Client: The target is sirohydrochlorin cobaltochelatase from Betaproteobacteria: MKTRAIVLFAHGARDPRWAEPFNKITERLQSVLIDEEVRLCFLELMKPSLTDTVADIAYLGFKEITIVPLFMAQGGHLREDLPKILAQLREHHPEVKFHQTSAIGDAPELLDAIAQWVINTTRS

The starting antibody Fv, numbered sequentially along each chain, is: VH: EVQLQQSGAELVRPGALVKLSCKASGFRRNYAAIHWVKQRPEQGLEWIGRIYTLKGDTIYDPKFQGKASITADTSSNTAYLQLSSLTSEDTAVYYCARSKNWTSDYRLDYWGQGTSVTVSS VL: DIQMTQSPASLSVSVGETVTITCRASENIDGYIAWYQQKQGKSPQLLVYAADLLADGVPSRFSGSGSGTQYSLKINSLQSEDFGNYYCQHVYSDPPYTFGGGTKLEIK

Predicted complex (target, then binder):
């Protein structure tokens, strides 16, 4: 029935603890999205990369991949790099339909939640 | 729930060959690496190698090159450790353990119960 | 290959004491270290990963710390169920992902 995958895409850092919040998000999604493949990958400094992750998912026979950038803001490198990476992925995997969401930092609902959390945490 | 079920104890002769199994349950696809770890009696843990079960990519500690062969069968969710040219130094408990292929820290979060291999003449 | 030097090899202590076990890596491992507990006759179990993150279900009396080449596992207010063997493992970059030599924690 379902051949869709969701790829959470984060920046990465040298320190492995940097990834822990993203690991927790991934685990929560995997527990809810039973019929979908949920993966986490990184732009740099951490494995796996987006390219390697997509190769694995395509090898498993998934036909539809949605990439979710877990970035608060798109820096210059991300703004330039992600379109190039996606172009290469589409070229190398012509039978896969790729979707990309906006980054989480562009989601109004998330920005509202963050602002409310700050208000609640700093009240007194 | 993730579980790793290992095959039963082996009593074998020097020079023989043995193949140990590790069956995974609680995850449907081979989205993990299976690691093999040796523990001699009264001694510590030695990392043997790992396999990414999806594509069969293996990496070994150089000390086990030629001794150990790690394979997997994705249809049965089972990884295997084959030990050849057995000697008394191969007498040990052999554990399989899992790391997730989507984390960068390769921690071994689930372990099998271990398989005892005894090499005796 | 990265070598993990774990100390002490054994430690005899009483319930309620605080214990520190250390591991030194032969080169920087950037916090890519895990700690395992192995009770007599049982499989190892993950305690700490990424140097200082507790695995699910691990009591808060366990804590990890360190950076670079120096790492520690600390057990505050030791309980009777904490006796056994402890191992560090690096999981940095290139295999082999070697273990420390182990620490046997015994009742005094």
């Amino acid at each position: 029935m379902k051949t869709r995958a969701i790829v959470l895409f984060a920046h990465g850092a040298r320190d492995p603890r940097w990834a822990e919040p993203f690991n927790k998000i991934t685990e929560r999604l995997q527990s809810v999205l039973i019929d979908e493949e949920v993966r986490l990958c990184f732009l740099e400094l951490m494995k796996p990369s987006l390219t390697d992750t997509v190769a694995d998912i395509a090898y498993l026979g998934f036909k539809e991949i949605t990439i979710v950038p877990l970035f608060m803001a798109q820096g210059g490198h991300l703004r330039e790099d992600l379109p190039k990476i996606l172009a290469q992925l589409r070229e190398h995997h012509p039978e896969v339909k790729f979707h990309q969401t906006s980054a989480i930092g562009d989601a109004p609902e998330l920005l509202d939640a963050i602002a409310q959390w700050v208000i609640n945490t700093t009240r007194s | 729930e993730v579980q790793l079920q290992q095959s039963g104890a082996e009593l074998v002769r020097p020079g023989a060959l043995v193949k140990l199994s590790c069956k995974a349950s609680g995850f449907r696809r081979n989205y993990a690496a299976i690691h093999w770890v040796k523990q001699r009696p009264e001694q510590g843990l030695e990392w043997i190698g790992r396999i990414y079960t999806l594509k069969g990519d293996t990496i070994y500690d150089p000390k086990f090159q030629g001794k150990a062969s790690i394979t997997a069968d994705t249809s049965s969710n089972t990884a295997y450790l084959q030990l050849s040219s057995l000697t008394s130094e191969d007498t040990a408990v052999y554990y399989c353990a899992r790391s997730k292929n989507w984390t960068s820290d390769y921690r071994l979060d689930y372990w099998g119960q271990g398989t005892s291999v005894t090499v005796s003449s | 290959d990265i070598q993990m030097t774990q100390s002490p090899a054994s430690l005899s202590v009483s319930v309620g004491e605080t214990v520190t076990i250390t591991c030194r890596a032969s080169e920087n491992i950037d916090g890519y270290i895990a700690w395992y507990q192995q009770k007599q006759g049982k499989s190892p179990q993950l305690l700490v990963y990424a140097a200082d993150l507790l695995a699910d279900g691990v009591p808060s009396r366990f804590s990890g710390s360190g950076s670079g080449t120096q790492y520690s596992l600390k057990i505050n207010s030791l309980q009777s169920e904490d006796f056994g063997n402890y191992y560090c493992q690096h999981v940095y970059s290139d295999p082999p992902y070697t273990f420390g030599g182990g620490t046997k924690l015994e009742i005094k």

Consultant: Every structure and every effect on binding here is a computed prediction, not a measurement.

Client: What does VL Y32R do in CDR-L1?

Consultant: Predicted binding is far weaker than for the start. The tyrosine rests against target P16, whereas the mutant cannot be placed reliably. Aromatic rings pair well with proline, and arginine probably sacrifices that fit while bringing positive charge near target R14.

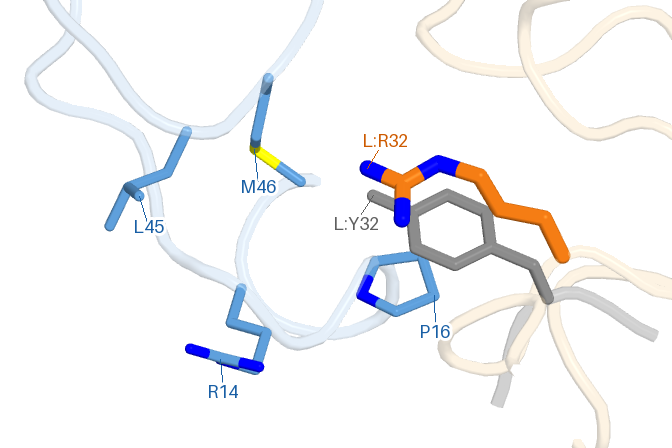
VL Y32R beside target R14, P16, L45 and M46, with the old side chain gray, the new one orange and target residues blue. Only one of the repeated predictions is pictured each time, with dashes for its possible hydrogen bonds; only those that persist from model to model count as bonds in the text.

Client: And VH N101Y, in CDR-H3?

Consultant: It scores above the start and becomes the working design. Asparagine only grazes target R39 and P48, while tyrosine lies against both. The broader ring plausibly fills spare room, although VH W102 loses contact with target Q30.

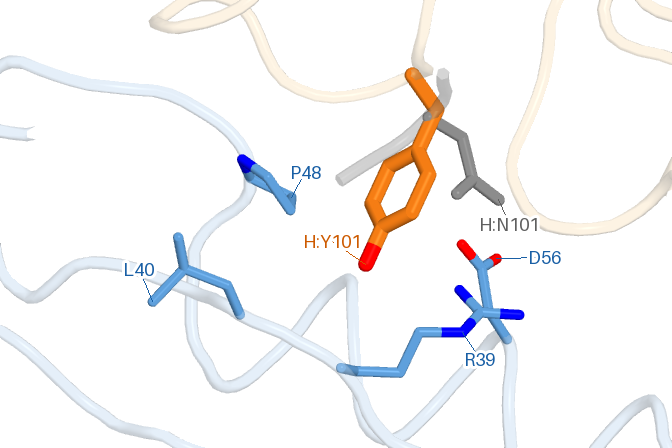
VH N101Y with target R39, L40, P48 and D56.

Client: What about its neighbor, with VH K100N?

Consultant: This mutant scores far below the working design. Lysine forms a salt bridge with E27 on a target helix, and with asparagine no dependable binding arrangement emerges. A short, neutral side chain presumably cannot replace that charge pair.

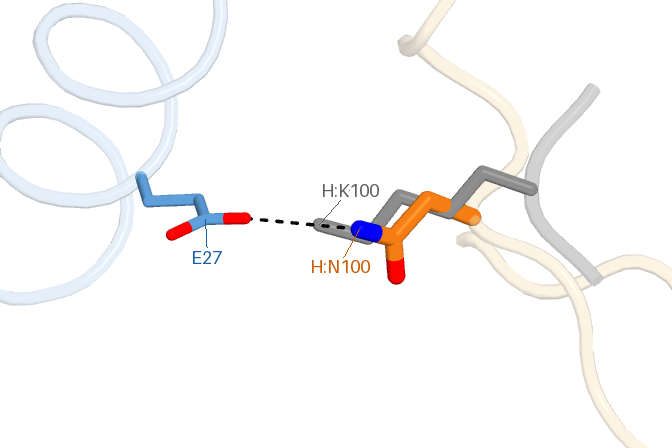
VH K100N near target E27.

Client: How does VL D52S fare in CDR-L2?

Consultant: Predicted binding is stronger, so the substitution is kept. A salt bridge to target R17 becomes a hydrogen bond. Elsewhere, VH L54 leaves target Y59, and VH R28 approaches the similarly charged target K2. These changes do not readily explain the gain.

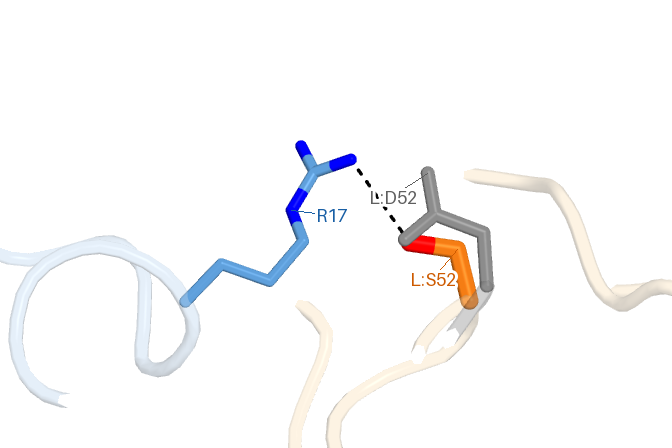
VL D52S beside target R17.

Client: What happens with VH Y31R in CDR-H1?

Consultant: It underperforms in silico. Like tyrosine, arginine touches target Q30 and hydrogen bonds to the target V38 backbone, and it turns packing against target E37 into a salt bridge. However, it also sits near target R39, where repulsion may outweigh the new attraction.

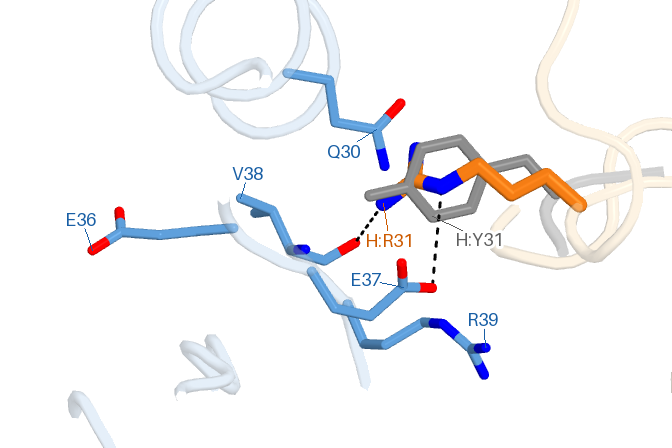
VH Y31R among target Q30, E36, E37, V38 and R39.

Client: What does VL Y32T give?

Consultant: Much weaker predicted binding. The ring that covers target P16 is gone, and the complex has no trustworthy placement. Since neutral threonine and charged arginine both do badly, losing the aromatic surface is the likely common cause.

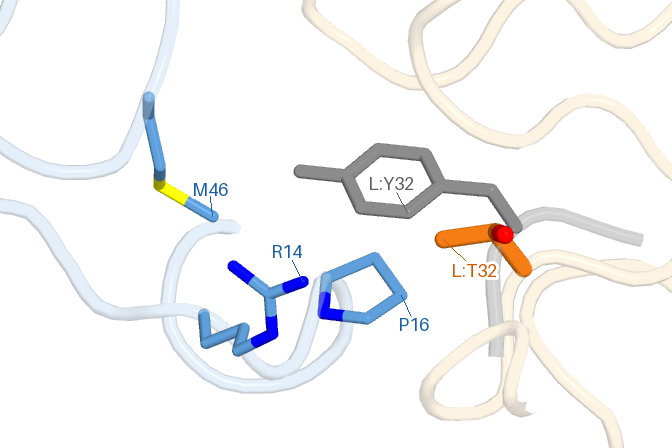
VL Y32T with target R14, P16 and M46.

Client: And VL D94Y, in CDR-L3?

Consultant: That is expected to hurt. Aspartate makes a salt bridge with K47 in a target loop, while tyrosine finds no lasting partner. Negative charge seems more useful here than bulk.

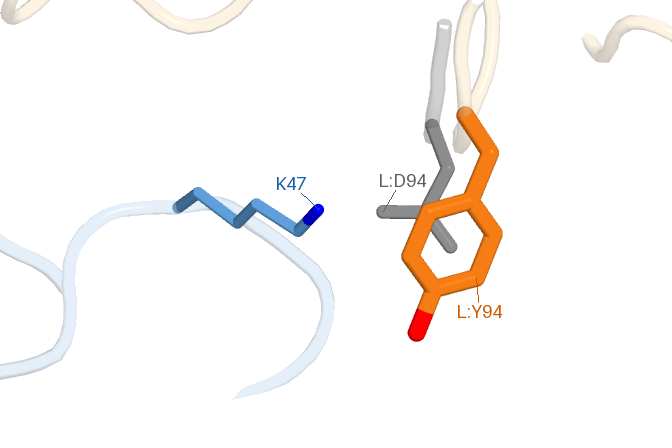
VL D94Y near target K47.

Client: How about VH W102S in CDR-H3?

Consultant: It scores below the working design. Tryptophan spreads across target N23, T26, E27, Q30 and L40, but serine merely brushes target K47. VH T103 gains packing and hydrogen bonds with that lysine, while VH N30 and Y31 lose contacts. The gains apparently cannot replace a large ring lying on the helix.

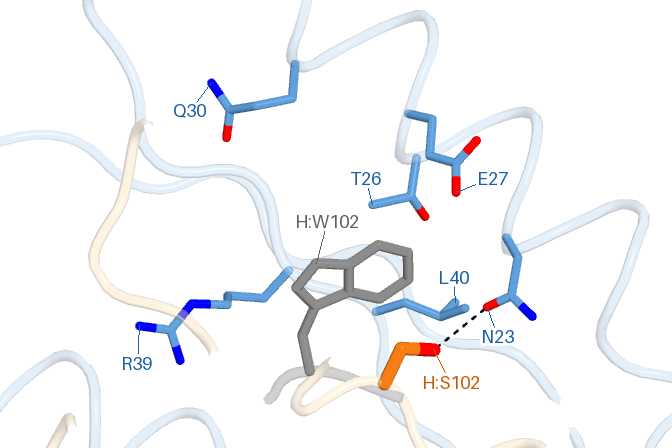
VH W102S with target N23, T26, E27, Q30, R39 and L40.

Client: And VH W102L at the same position?

Consultant: Leucine also underperforms in silico. It leaves the tryptophan's patch and settles against target D56. VH R28 gains packing against target Q30, but VH N30 and Y31 lose hydrogen bonds, and VL D94 loses its bridge to target K47. Hydrophobic character alone appears insufficient.

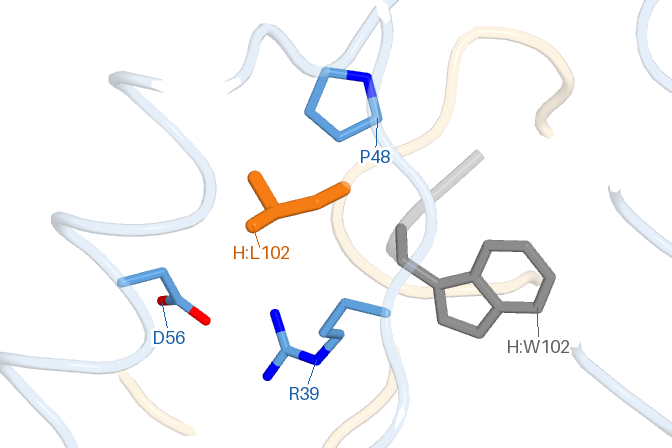
VH W102L near target R39, P48 and D56, with the old binder laid onto the new pose.

Client: What is the effect of VL A50D in CDR-L2?

Consultant: It is expected to hurt severely. Alanine's methyl group sits against target P16, and the mutant has no convincing docked position. Aspartate may be too large and polar for this spot, and nearby target E20 could repel it.

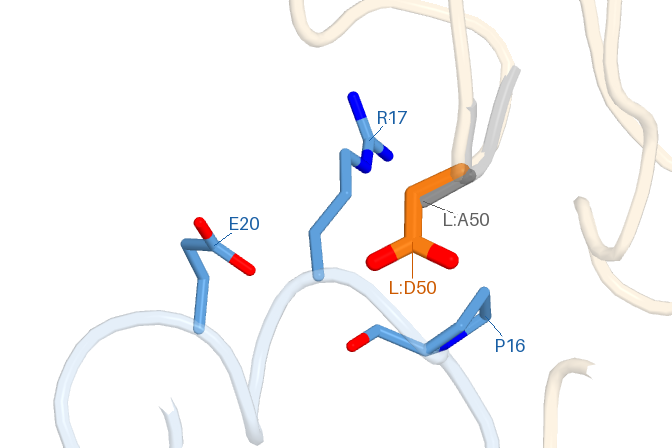
VL A50D laid onto the earlier design's pose, with target P16, R17 and E20.

Client: Where does VH R28M, in CDR-H1, rank?

Consultant: It scores below the working design. Despite lying near target K2, arginine hydrogen bonds to the backbone of target Q30, L33, I34 and E36 and leans on I34. Methionine's side chain cannot donate such bonds and holds no steady contact. VH N30 and Y31 lose contacts too, suggesting that arginine anchors the loop.

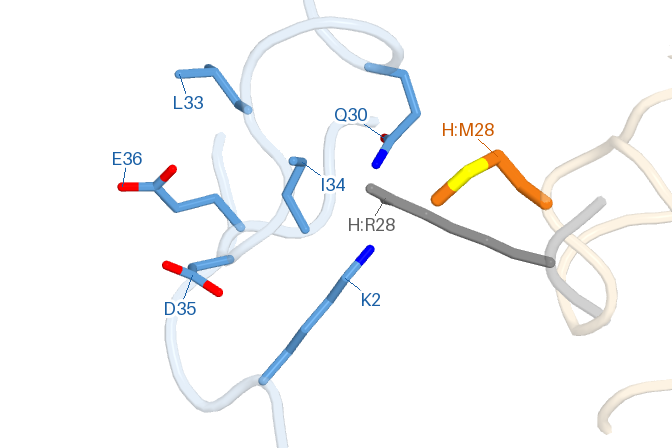
VH R28M with target K2, Q30 and L33 through E36.

Client: What about VH Y101K?

Consultant: Predicted binding is weaker. In the current working design, the tyrosine only skims target D56, and lysine forms a salt bridge with it. That looks like a gain, so the contacts leave this result unexplained.

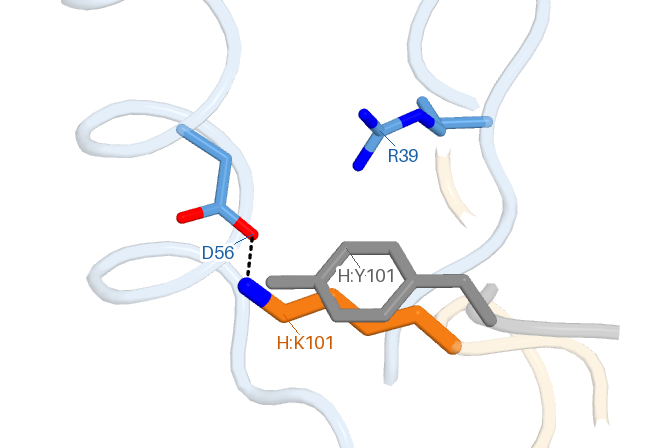
VH Y101K beside target R39 and D56.

Client: And the framework substitution VL Y49R?

Consultant: The mutant underperforms in silico. Tyrosine both lies against target E20 and hydrogen bonds to it. Arginine offers a salt bridge instead, and VH Y31 loses touch with target Q30. A rigid ring with a hydroxyl may suit this glutamate better than a flexible charge.

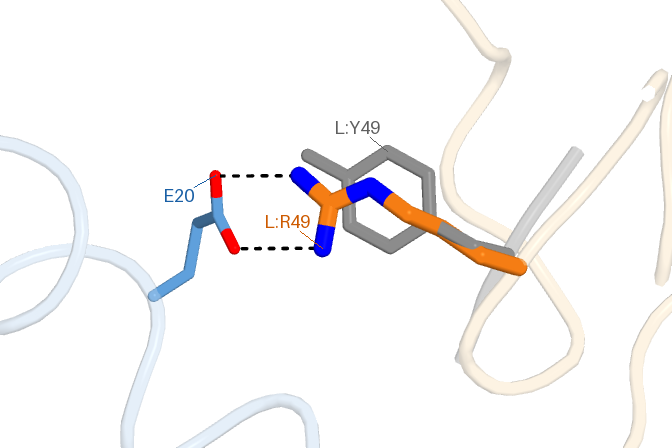
VL Y49R near target E20.

Client: How does VH Y101R compare?

Consultant: It scores below the working design. As with lysine, a faint contact with target D56 becomes a salt bridge, and here VH Y31 also comes away from target Q30. Perhaps nearby target R39 disfavors both positive side chains, though the contacts do not establish that.

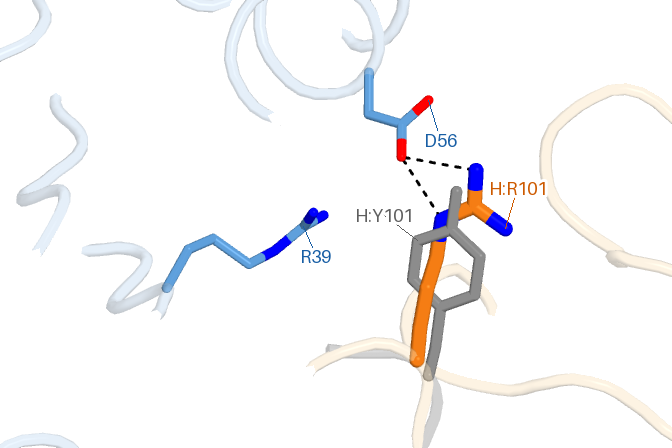
VH Y101R with target R39 and D56.

Client: What follows from VH R28A?

Consultant: It is expected to hurt. Alanine keeps none of arginine's hydrogen bonds to the target backbone, and the binder shifts. VL A50 now touches target R17, but VH N30 and Y31 lose the same contacts as with methionine. Both mutants point to a need for arginine's hydrogen bond donors.

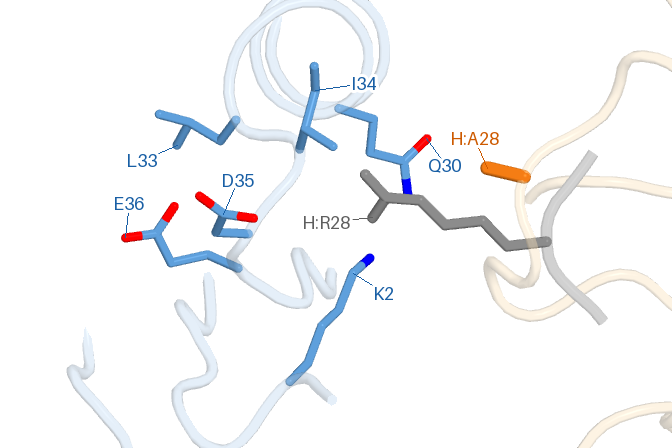
VH R28A beside target K2, Q30 and L33 through E36.

Client: And VH A33Y in CDR-H1?

Consultant: It outperforms the working design in silico and is carried forward. Neither side chain touches the target consistently, so the effect is probably indirect, perhaps a reshaping of the loop. VH R29 gains a hydrogen bond to the target E36 backbone and a salt bridge with target E37, while VH Y31 replaces VH N30 in hydrogen bonding to that glutamate. VH Y31 also leaves target Q30, and VH R28 is no longer close to target K2.

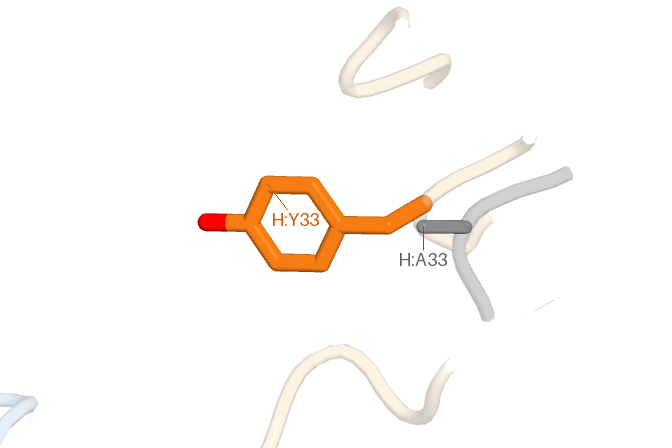
VH A33Y, with no target residue close enough to be drawn.

Client: Which design ranks highest overall?

Consultant: The one combining VH A33Y, VH N101Y and VL D52S. It scores far above the start, and its interface is predicted with confidence: VH: EVQLQQSGAELVRPGALVKLSCKASGFRRNYAYIHWVKQRPEQGLEWIGRIYTLKGDTIYDPKFQGKASITADTSSNTAYLQLSSLTSEDTAVYYCARSKYWTSDYRLDYWGQGTSVTVSS VL: DIQMTQSPASLSVSVGETVTITCRASENIDGYIAWYQQKQGKSPQLLVYAASLLADGVPSRFSGSGSGTQYSLKINSLQSEDFGNYYCQHVYSDPPYTFGGGTKLEIK

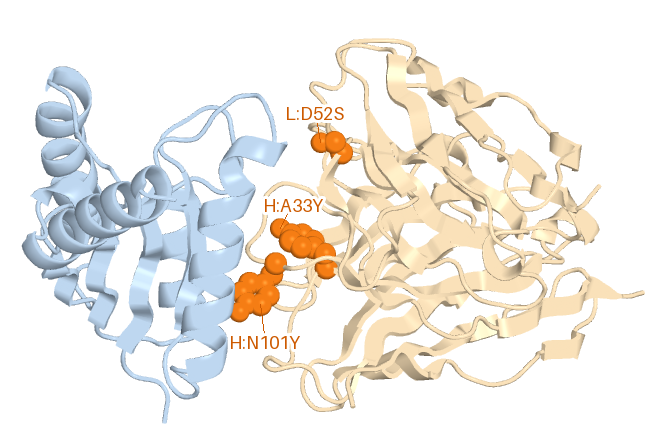
The whole final complex, with the target pale blue, the binder pale orange and side chains that differ from the start as orange spheres.

Client: So what does this target want from a binder?

Consultant: The predictions favor aromatic rings on its helices: VH W102 across target N23, T26, E27 and Q30, VL Y49 on target E20, and VL Y32 on target P16 alongside a small VL A50. They also favor pairing VH K100 with target E27 and VL D94 with target K47, while VH R28 bonds to the target backbone.

Near target E37 and R39, tyrosine is preferred at VH 31 and 101, with VH Y33 apparently helping indirectly. Serine is preferred to aspartate at VL 52, facing target R17. VH Y52, L54 and K55 cover the target helix around D56, and VL D30 pairs with target R14, though no mutant tests those positions.

The predictions argue against shrinking VH W102, putting aspartate at VL 50, removing the charged anchors at VH 28, VH 100 and VL 94, or trading interface tyrosines for positive residues, even when a new salt bridge forms.